# Fitting an antibody to the protein of ribonuclease P

The target is the protein component of ribonuclease P from Betaproteobacteria, part of the enzyme that trims precursor tRNAs. The site spans strands and neighboring helices and loops, mixing lysines and arginines with hydrophobic side chains.

Target sequence: MPVTRATFPRHYRLIKTDEFSSVFGFRKAVKSRHFLLHYRPQTESEQTGPRLGLVVAKRLLRRSVDRNLIRRLARESFRLIRSRLVQRDLVLRLATRPAELDRRALAEEMQSLFDKMSTTRR

Starting antibody Fv: VH: QVKLQQSGAEFVKAGASVKLSCKTSGYAAIYVPIHWVKQSPGQGLEWIGEIIISNGKINYNQKFKGKATLTVDKSSSTAYMHLNSLTSEDSAVYYCTSEFFDDFSWGQGTTVTVSS VL: DIELTQSPLSLPVSLGDQASISCTSSQSVADEYDTDFLHWYLQKPGQSPKLLIYTTSFRASGVPDRFSGSGSGTDFTLKISRVEAADLGIYFCSQLLEDSSTFGGGTKLEIK

Predicted complex (target, then binder):
């Protein structure tokens, strides 16, 4: 069943520069070893569910294949939890170069950050 | 990258006013706060306030309300700070700075010298 | 209002020493999940401040790994593992929040 095009629909994405700037200007984040997850509450004008933007700087990962791996892991981690996320705009940013691109470890690290944004708090 | 270019030094008499400029360029500059910071000789840094060029949203340090007025010109991507009723205590270097995740830029500073 | 208190105000060192600078916030601003936006700058004579560490622990572009930042809540530390001549100057911490941005008073790193 071909459903891959709906894995990360546009309405779940932050795209415009002002959308990213609004999240960063709120100045709230949770951190992990390699990432910052920036967030802000969504405005009252329209609430369509959580949205995700990604920042993976070339200065931290020079090869596009490596940056795309990070983006793919982030999108998949978001997809798995987005039905439980609070109504927030989120930007996941690579902040420290990983020594190794351990897919499992990076995905678990991302998941721990998204868990902090879920409606089910511990 | 955000780049910040500040206007030149000001030499003015007490009681006058000055208008300092901070021209921004680069990615996302008009959507993030442009901060103004005062550094008096031999002193630390004091936050004056912030303004977002794209929407004019302002926050002031209460200490500087009435002394400083922040404005923008969106068409030139420029932030301004007006200082009124200058005294010798206003003699300082004034910086603009932009904070956008890992793109923290500081202008070169504008020295204001107020003579009695 | 949040105050940032730096210690020491003056830190004399010999080249090659380890240096440690403290920044203490008068109150925590983060909820249990939030990261403090606590930054470290170096200002050399006649220059603008330059960012060293952002968001407690992340090195800015071009900053050598002998600089490290740590801390949480109210207590934050900048460490330099081996001081070089280029590291001399005044160090500032800052916390930039939408309505309470502030700077520490500075720590002068200088030769004994």
């Amino acid at each position: 069943m071909p459903v891959t095009r709906a894995t990360f629909p546009r309405h779940y994405r932050l795209i415009k520069t002002d959308e990213f700037s609004s999240v960063f200007g709120f100045r709230k984040a949770v951190k992990s070893r390699h990432f910052l997850l920036h967030y802000r509450p969504q405005t009252e004008s329209e609430q369509t569910g959580p949205r995700l933007g990604l920042v993976v700087a070339k200065r931290l990962l020079r090869r596009s294949v490596d940056r795309n791996l990070i983006r793919r892991l982030a999108r998949e981690s978001f997809r798995l939890i987005r039905s439980r996320l609070v109504q927030r705009d989120l930007v996941l940013r690579l902040a420290t170069r990983p020594a190794e691109l351990d897919r499992r470890a990076l995905a678990e690290e991302m998941q721990s950050l998204f868990d902090k944004m879920s409606t089910t708090r511990r | 990258q955000v780049k910040l270019q500040q206007s030149g030094a000001e030499f003015v008499k007490a009681g006058a006013s000055v208008k300092l400029s901070c021209k921004t360029s680069g990615y996302a500059a008009i959507y993030v706060p442009i901060h103004w910071v005062k550094q008096s000789p031999g002193q630390g840094l004091e936050w004056i306030g912030e303004i977002i060029i794209s929407n004019g949203k302002i926050n002031y340090n209460q200490k500087f309300k009435g002394k400083a007025t922040l404005t923008v010109d969106k068409s030139s991507s420029t932030a301004y700070m007006h200082l009124n009723s200058l005294t010798s205590e206003d003699s300082a270097v004034y910086y603009c700075t932009s904070e956008f995740f890992d793109d923290f830029s500081w202008g070169q500073g504008t020295t204001v010298t107020v003579s009695s | 209002d949040i105050e940032l208190t730096q210690s020491p105000l003056s830190l004399p060192v010999s080249l090659g020493d380890q240096a440690s600078i403290s920044c203490t916030s008068s109150q925590s601003v983060a909820d249990e999940y939030d990261t403090d936006f606590l930054h470290w700058y170096l200002q050399k004579p006649g220059q603008s401040p330059k960012l060293l560490i952002y968001t407690t622990s992340f090195r800015a572009s071009g900053v050598p790994d002998r600089f490290s930042g740590s801390g949480s809540g109210t207590d934050f530390t900048l460490k330099i593992s081996r001081v070089e001549a280029a590291d001399l100057g005044i160090y500032f911490c800052s916390q930039l929040l939408e309505d309470s941005s502030t700077f520490g008073g500075g720590t002068k790193l200088e030769i004994k």

Numbering runs sequentially along each chain, with no antibody scheme. All structures and all shifts in binding are computed predictions, and none has been checked by experiment. Each trial is compared with the working design, the best so far.

## The Phe24 patch and its surroundings

What happens with heavy-chain Phe101Leu + light-chain Glu98Gln? Phe101, in CDR-H3, rests against target Phe24, Val55 and Arg93, while Glu98, in CDR-L3, only grazes target Phe26 and Arg27. The variant ranks far better and becomes the working design.

Leu101 keeps Phe24 and Arg93. Gln98 hydrogen-bonds to the Phe26 backbone and lies against Phe26 and Lys28, and heavy-chain Glu99 gains a salt bridge to target Arg27. An amide can donate a hydrogen bond where a carboxylate cannot, which may help, though the credit belongs to the pair.

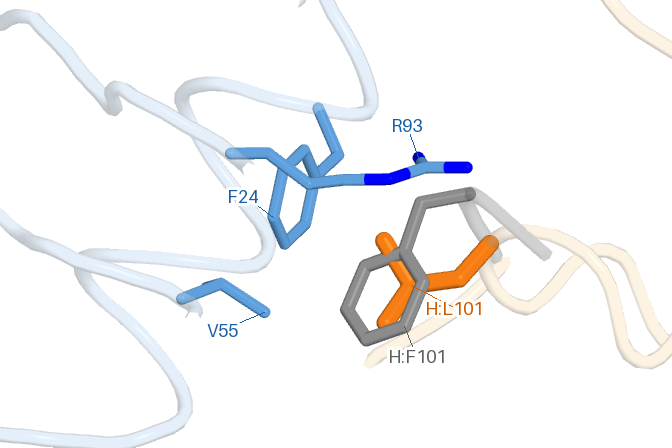
Heavy-chain Phe101Leu with target Phe24, Val55 and Arg93; in close-ups the old side chain is gray, the new one orange and the target's residues blue. Each close-up shows one of several predicted models, with close polar atoms joined by dashes; the text goes by what most predictions agree on, which may be fewer bonds.

How does heavy-chain Tyr27Leu + Leu101Val fare? Tyr27, in CDR-H1, starts out against target Thr17, and Leu101 sits on Phe24 and Arg93. This pair ranks far worse, with no reliable placement on the target. Valine may be too short to reach the patch, but losing the tyrosine could matter as well.

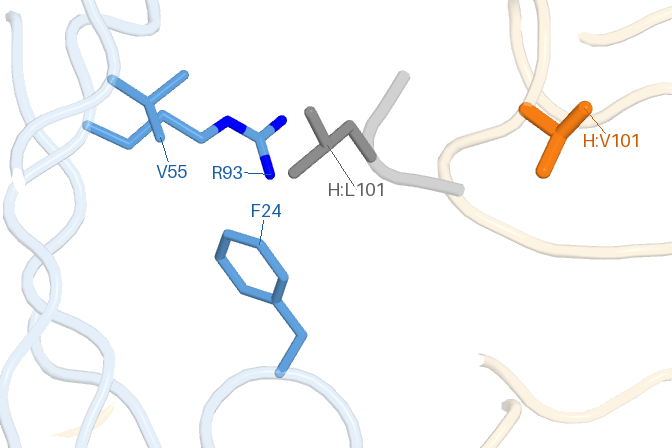
Heavy-chain Leu101Val, laid onto the earlier pose, with target Phe24, Val55 and Arg93.

## The light chain along Arg27, Lys28 and Ala29

What does light-chain Asp34Asn + Leu96Phe do? Asp34, in CDR-L1, forms a salt bridge with target Lys28 and a hydrogen bond with Tyr39. Leu96, in CDR-L3, leans on target Arg27. The result ranks far worse, and its binding position is uncertain. Asparagine keeps the shape but lacks the charge for a salt bridge, and phenylalanine may crowd the arginine.

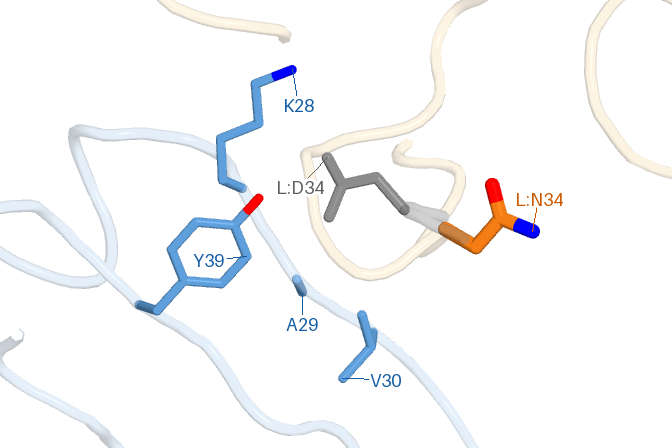
Light-chain Asp34Asn, laid onto the earlier pose, with target Lys28, Ala29, Val30 and Tyr39.

And light-chain Phe37Glu + Thr55Ile? Phe37, in CDR-L1, covers target Arg27, Lys28, Ala29 and His38, while Thr55, in CDR-L2, touches Leu36. The design ranks far worse and has no dependable modelled complex. An acid might seem to suit these basic neighbors, but the ring's broad, flat surface probably counts for more. Isoleucine also removes a hydroxyl and adds bulk.

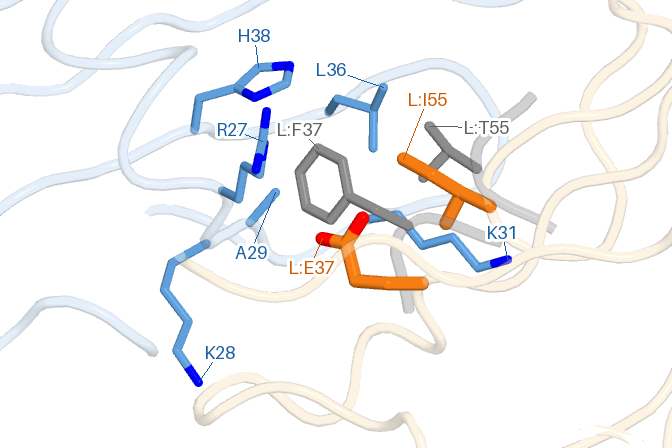
Light-chain Phe37Glu + Thr55Ile, laid onto the earlier pose, with target Arg27, Lys28, Ala29, Lys31, Leu36 and His38.

## Contacts near Thr17 and Arg93

Where does heavy-chain Ala28Thr + light-chain Tyr54Lys lead? Ala28, in CDR-H1, just brushes target Thr17. Tyr54, a framework residue, lies against target Arg93 and hydrogen-bonds to it. Together they rank far worse, leaving the pose unresolved. A lysine beside an arginine invites repulsion, making it the likelier culprit.

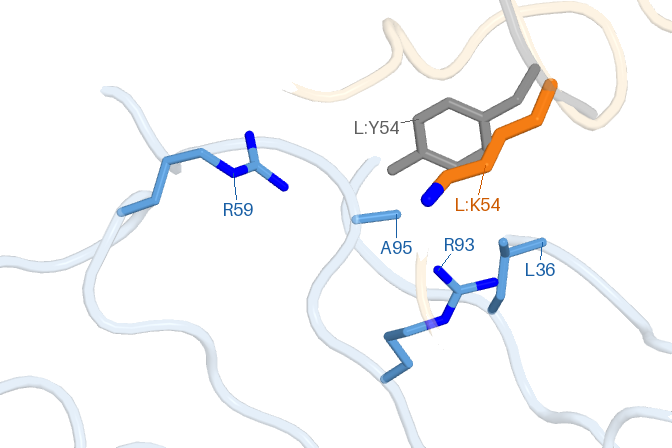
Light-chain Tyr54Lys with target Leu36, Arg59, Arg93 and Ala95.

## Side chains flanking Arg27

What comes of light-chain Phe37Trp + Leu96Tyr? Both original residues touch target Arg27, and Phe37 extends over Lys28, Ala29 and His38. This combination ranks far worse.

Tyr96 adds a hydrogen bond to Arg27, but Trp37 misses His38, and light-chain Asp34 loses its hold on target Lys28 and Tyr39. The larger rings seem to shift CDR-L1, at a cost that new contacts with target Ser21 and Val30 do not repay.

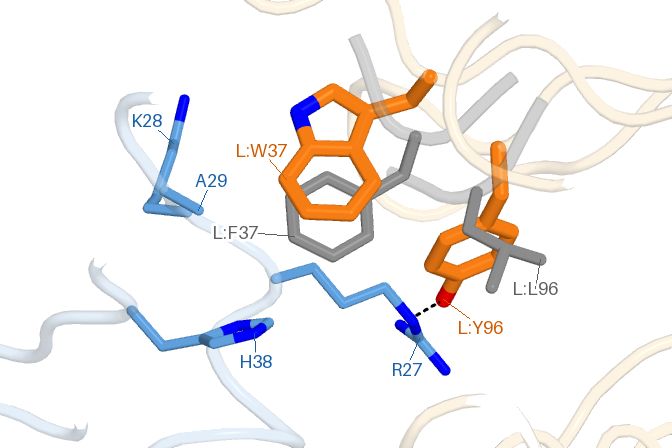
Light-chain Phe37Trp + Leu96Tyr with target Arg27, Lys28, Ala29 and His38.

## CDR-H3 between Phe24 and Arg59

How about heavy-chain Leu101Gln + Asp102Glu? Leu101 nestles against target Phe24 and Arg93, and Asp102 pairs with Arg59. The variant ranks worse.

Glu102 preserves the salt bridge, but Gln101 leaves Phe24 and only skims Val55 and Arg93. Light-chain Tyr54 also lets go of Arg93. A polar amide is probably a poor substitute for leucine on this hydrophobic patch.

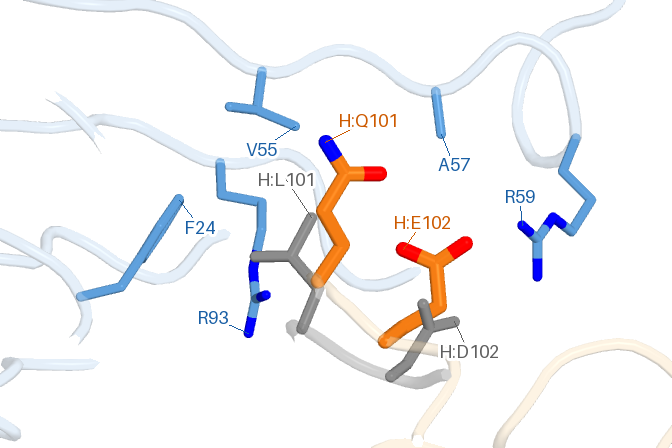
Heavy-chain Leu101Gln + Asp102Glu with target Phe24, Val55, Arg59 and Arg93.

## CDR-H1 and CDR-L1

What follows from heavy-chain Val32Ile + light-chain Phe37Arg? Val32 makes glancing contact with target Ser21, and Phe37 spans Arg27, Lys28, Ala29 and His38. The pair ranks far worse, without a trustworthy pose. Arginine would add positive charge to an already basic spot. With acidic, basic and larger aromatic replacements all faring poorly, phenylalanine's size and neutrality appear to fit, although each came with another mutation.

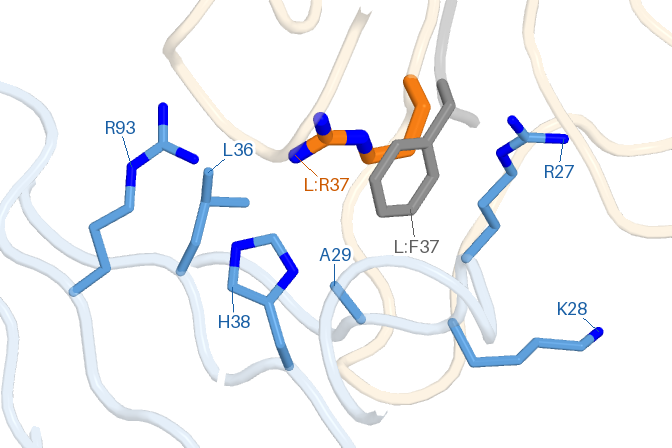
Light-chain Phe37Arg, laid onto the earlier pose, with target Arg27, Lys28, Ala29 and His38.

## The edges of the paratope

What is the effect of light-chain Ser61Gln + Asp99Trp? Ser61, in CDR-L2, touches target Arg59, and Asp99, in CDR-L3, barely reaches Arg27. The design ranks far worse.

Gln61 still meets Arg59, Trp99 finds no stable contact, and heavy-chain Phe100 settles against target Phe24. These contacts do not explain the drop, though removing an acid near a basic surface may contribute.

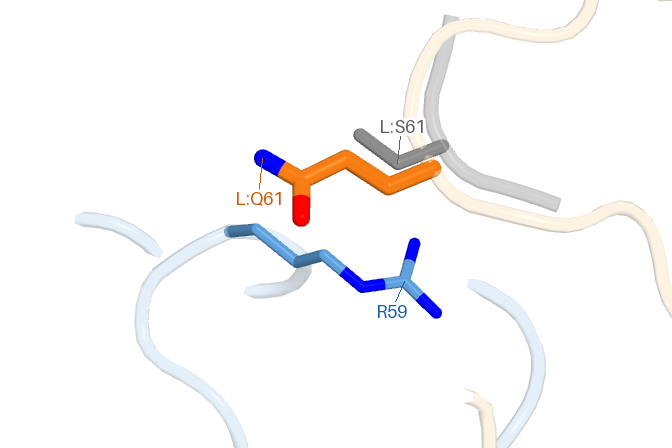
Light-chain Ser61Gln with target Arg59.

How does heavy-chain Ala28Ser + light-chain Leu97Ala turn out? Ala28 grazes target Thr17, while Leu97, in CDR-L3, hydrogen-bonds to target Arg27 through its backbone. This version ranks better, and both mutations join the working design.

Ser28 remains peripheral, and Ala97 keeps the backbone bond. Light-chain Asp31 gains a salt bridge to target Lys28, and the backbone of light-chain Gln98 now bonds to Arg27. Trimming the leucine may let the light-chain loops settle more closely.

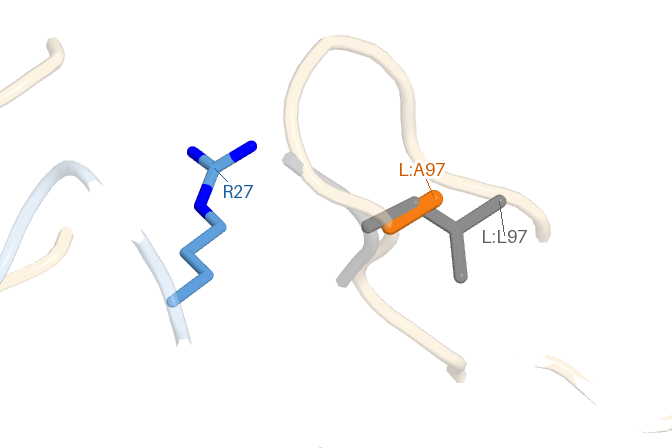
Light-chain Leu97Ala with target Arg27.

## CDR-L1 and CDR-L2 around Lys28 and Lys31

What about light-chain Val29Pro + Thr56Ile? Val29, in CDR-L1, has no lasting target contact, and Thr56, in CDR-L2, hydrogen-bonds to target Lys31. The variant ranks better and takes over as the working design.

Pro29 stays clear of the target, and Ile56 only brushes Lys31. On the light chain, Tyr33 now touches target Lys116, Thr55 reaches Lys31, and Tyr54 trades its hydrogen bond with Arg93 for one with the Ala95 backbone. The benefit looks indirect, perhaps from proline stiffening its loop.

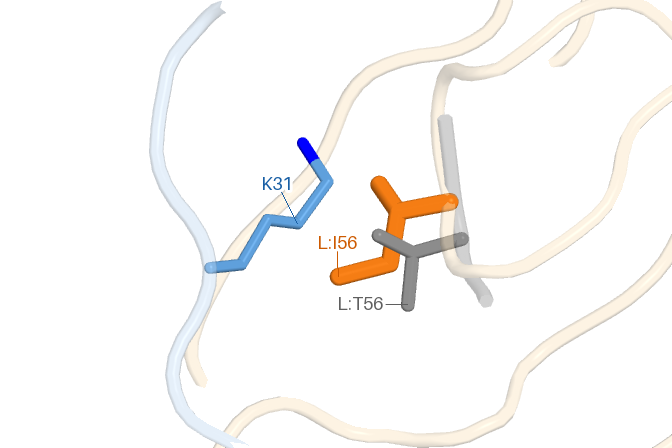
Light-chain Thr56Ile with target Lys31.

What do we get from light-chain Asp34Met + Thr55Glu? Asp34 holds target Lys28 and Tyr39, and Thr55 sits against Lys31 and Leu36. The outcome ranks far worse, with no well-defined complex. Methionine, like asparagine earlier, cannot form the salt bridge. Glutamate, like isoleucine, may be too large for position 55.

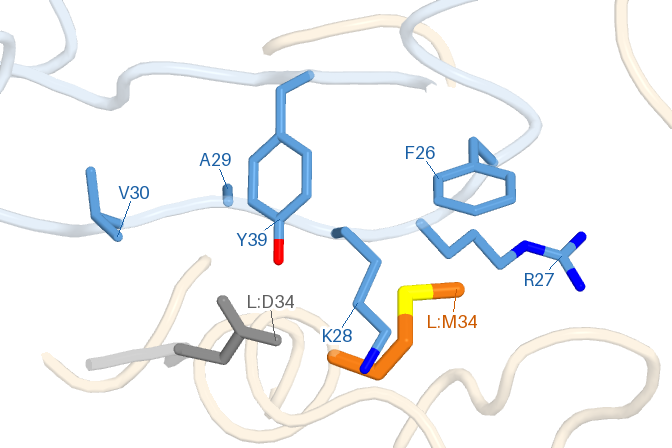
Light-chain Asp34Met, laid onto the earlier pose, with target Phe26, Arg27, Lys28 and Tyr39.

How does light-chain Asp31Glu + Tyr33Ile compare? In CDR-L1, Asp31 pairs with target Lys28 and Tyr33 rests on Lys116. It ranks about the same, so the working design stays.

Glu31 loses the salt bridge, as does heavy-chain Glu99 with target Arg27. However, Ile33 touches both Val30 and Lys116, and heavy-chain Phe100 meets target Phe24. The added packing may offset the lost charge pairs.

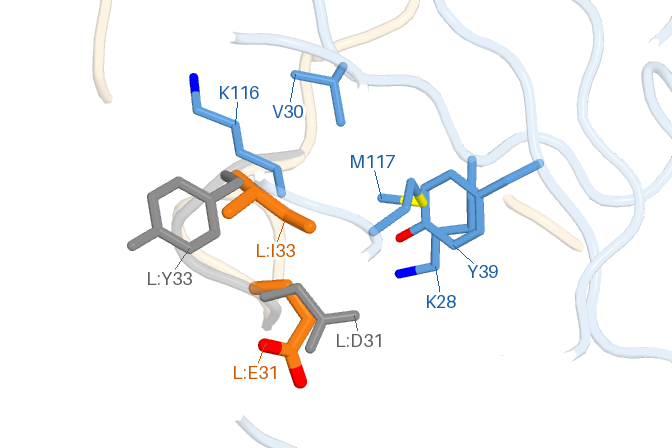
Light-chain Asp31Glu + Tyr33Ile with target Lys28, Val30, Tyr39 and Lys116.

What happens with light-chain Phe58Lys + Ser61Leu? In CDR-L2, Phe58 lies across target Lys31, Leu36, Ala95 and Thr96, and Ser61 touches Arg59. The pair ranks far worse, and its placement is doubtful. Lysine likely sacrifices hydrophobic packing while putting like charge beside Lys31. Leucine, like glutamine before it, may be too bulky at position 61.

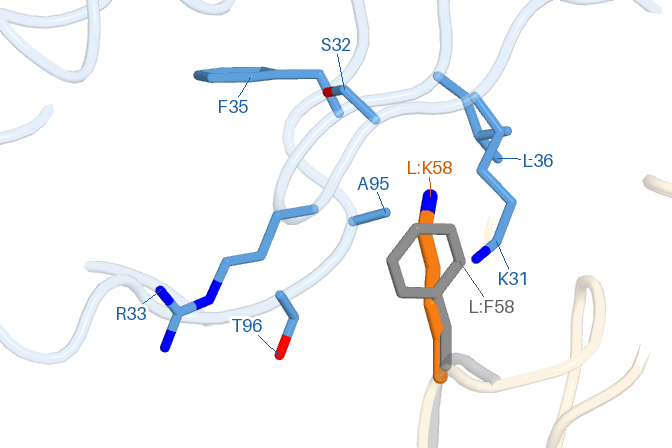
Light-chain Phe58Lys, laid onto the earlier pose, with target Lys31, Leu36, Ala95 and Thr96.

## The whole interface

The best design carries heavy-chain Ala28Ser + Phe101Leu and light-chain Val29Pro + Thr56Ile + Leu97Ala + Glu98Gln. It ranks far better than the start, with a confidently predicted interface.

Final sequence: VH: QVKLQQSGAEFVKAGASVKLSCKTSGYSAIYVPIHWVKQSPGQGLEWIGEIIISNGKINYNQKFKGKATLTVDKSSSTAYMHLNSLTSEDSAVYYCTSEFLDDFSWGQGTTVTVSS VL: DIELTQSPLSLPVSLGDQASISCTSSQSPADEYDTDFLHWYLQKPGQSPKLLIYTISFRASGVPDRFSGSGSGTDFTLKISRVEAADLGIYFCSQLAQDSSTFGGGTKLEIK

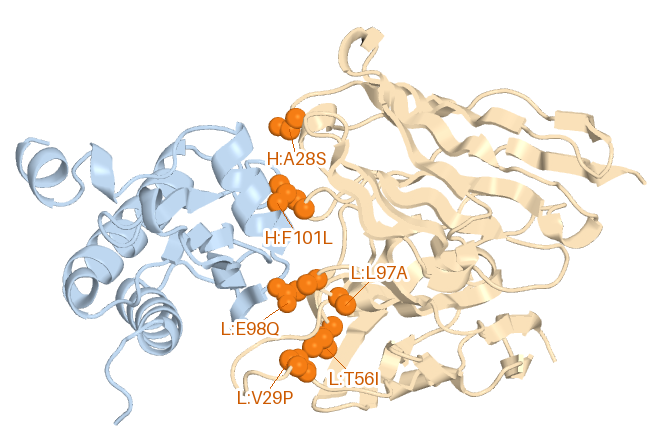
The final complex, with the target pale blue, the binder pale orange and side chains that differ from the start as orange spheres.

Because mutations came in pairs, preferences at single positions remain inferences. The predictions favor acids facing the target's basic residues: heavy-chain Glu50 and Glu99 at Arg27, heavy-chain Asp102 at Arg59, and light-chain Asp31 and Asp34 at Lys28. Asp34, which also bonds to target Tyr39, looks harder to spare than Asp31.

Between these charge pairs, the models favor well-fitted nonpolar side chains: heavy-chain Leu101 on target Phe24, light-chain Phe37 over Arg27 to Ala29, and light-chain Phe58 on Leu36 and Ala95. In CDR-L3, they prefer leucine at 96, a small residue at 97 and an amide at 98 to reach the target backbone.

They disfavor positive charge at light-chain positions 37, 54 and 58, loss of the acid at 34, and extra bulk at 37, 55, 61 and 96. At heavy-chain position 101, the predictions argue against anything polar or shorter than leucine.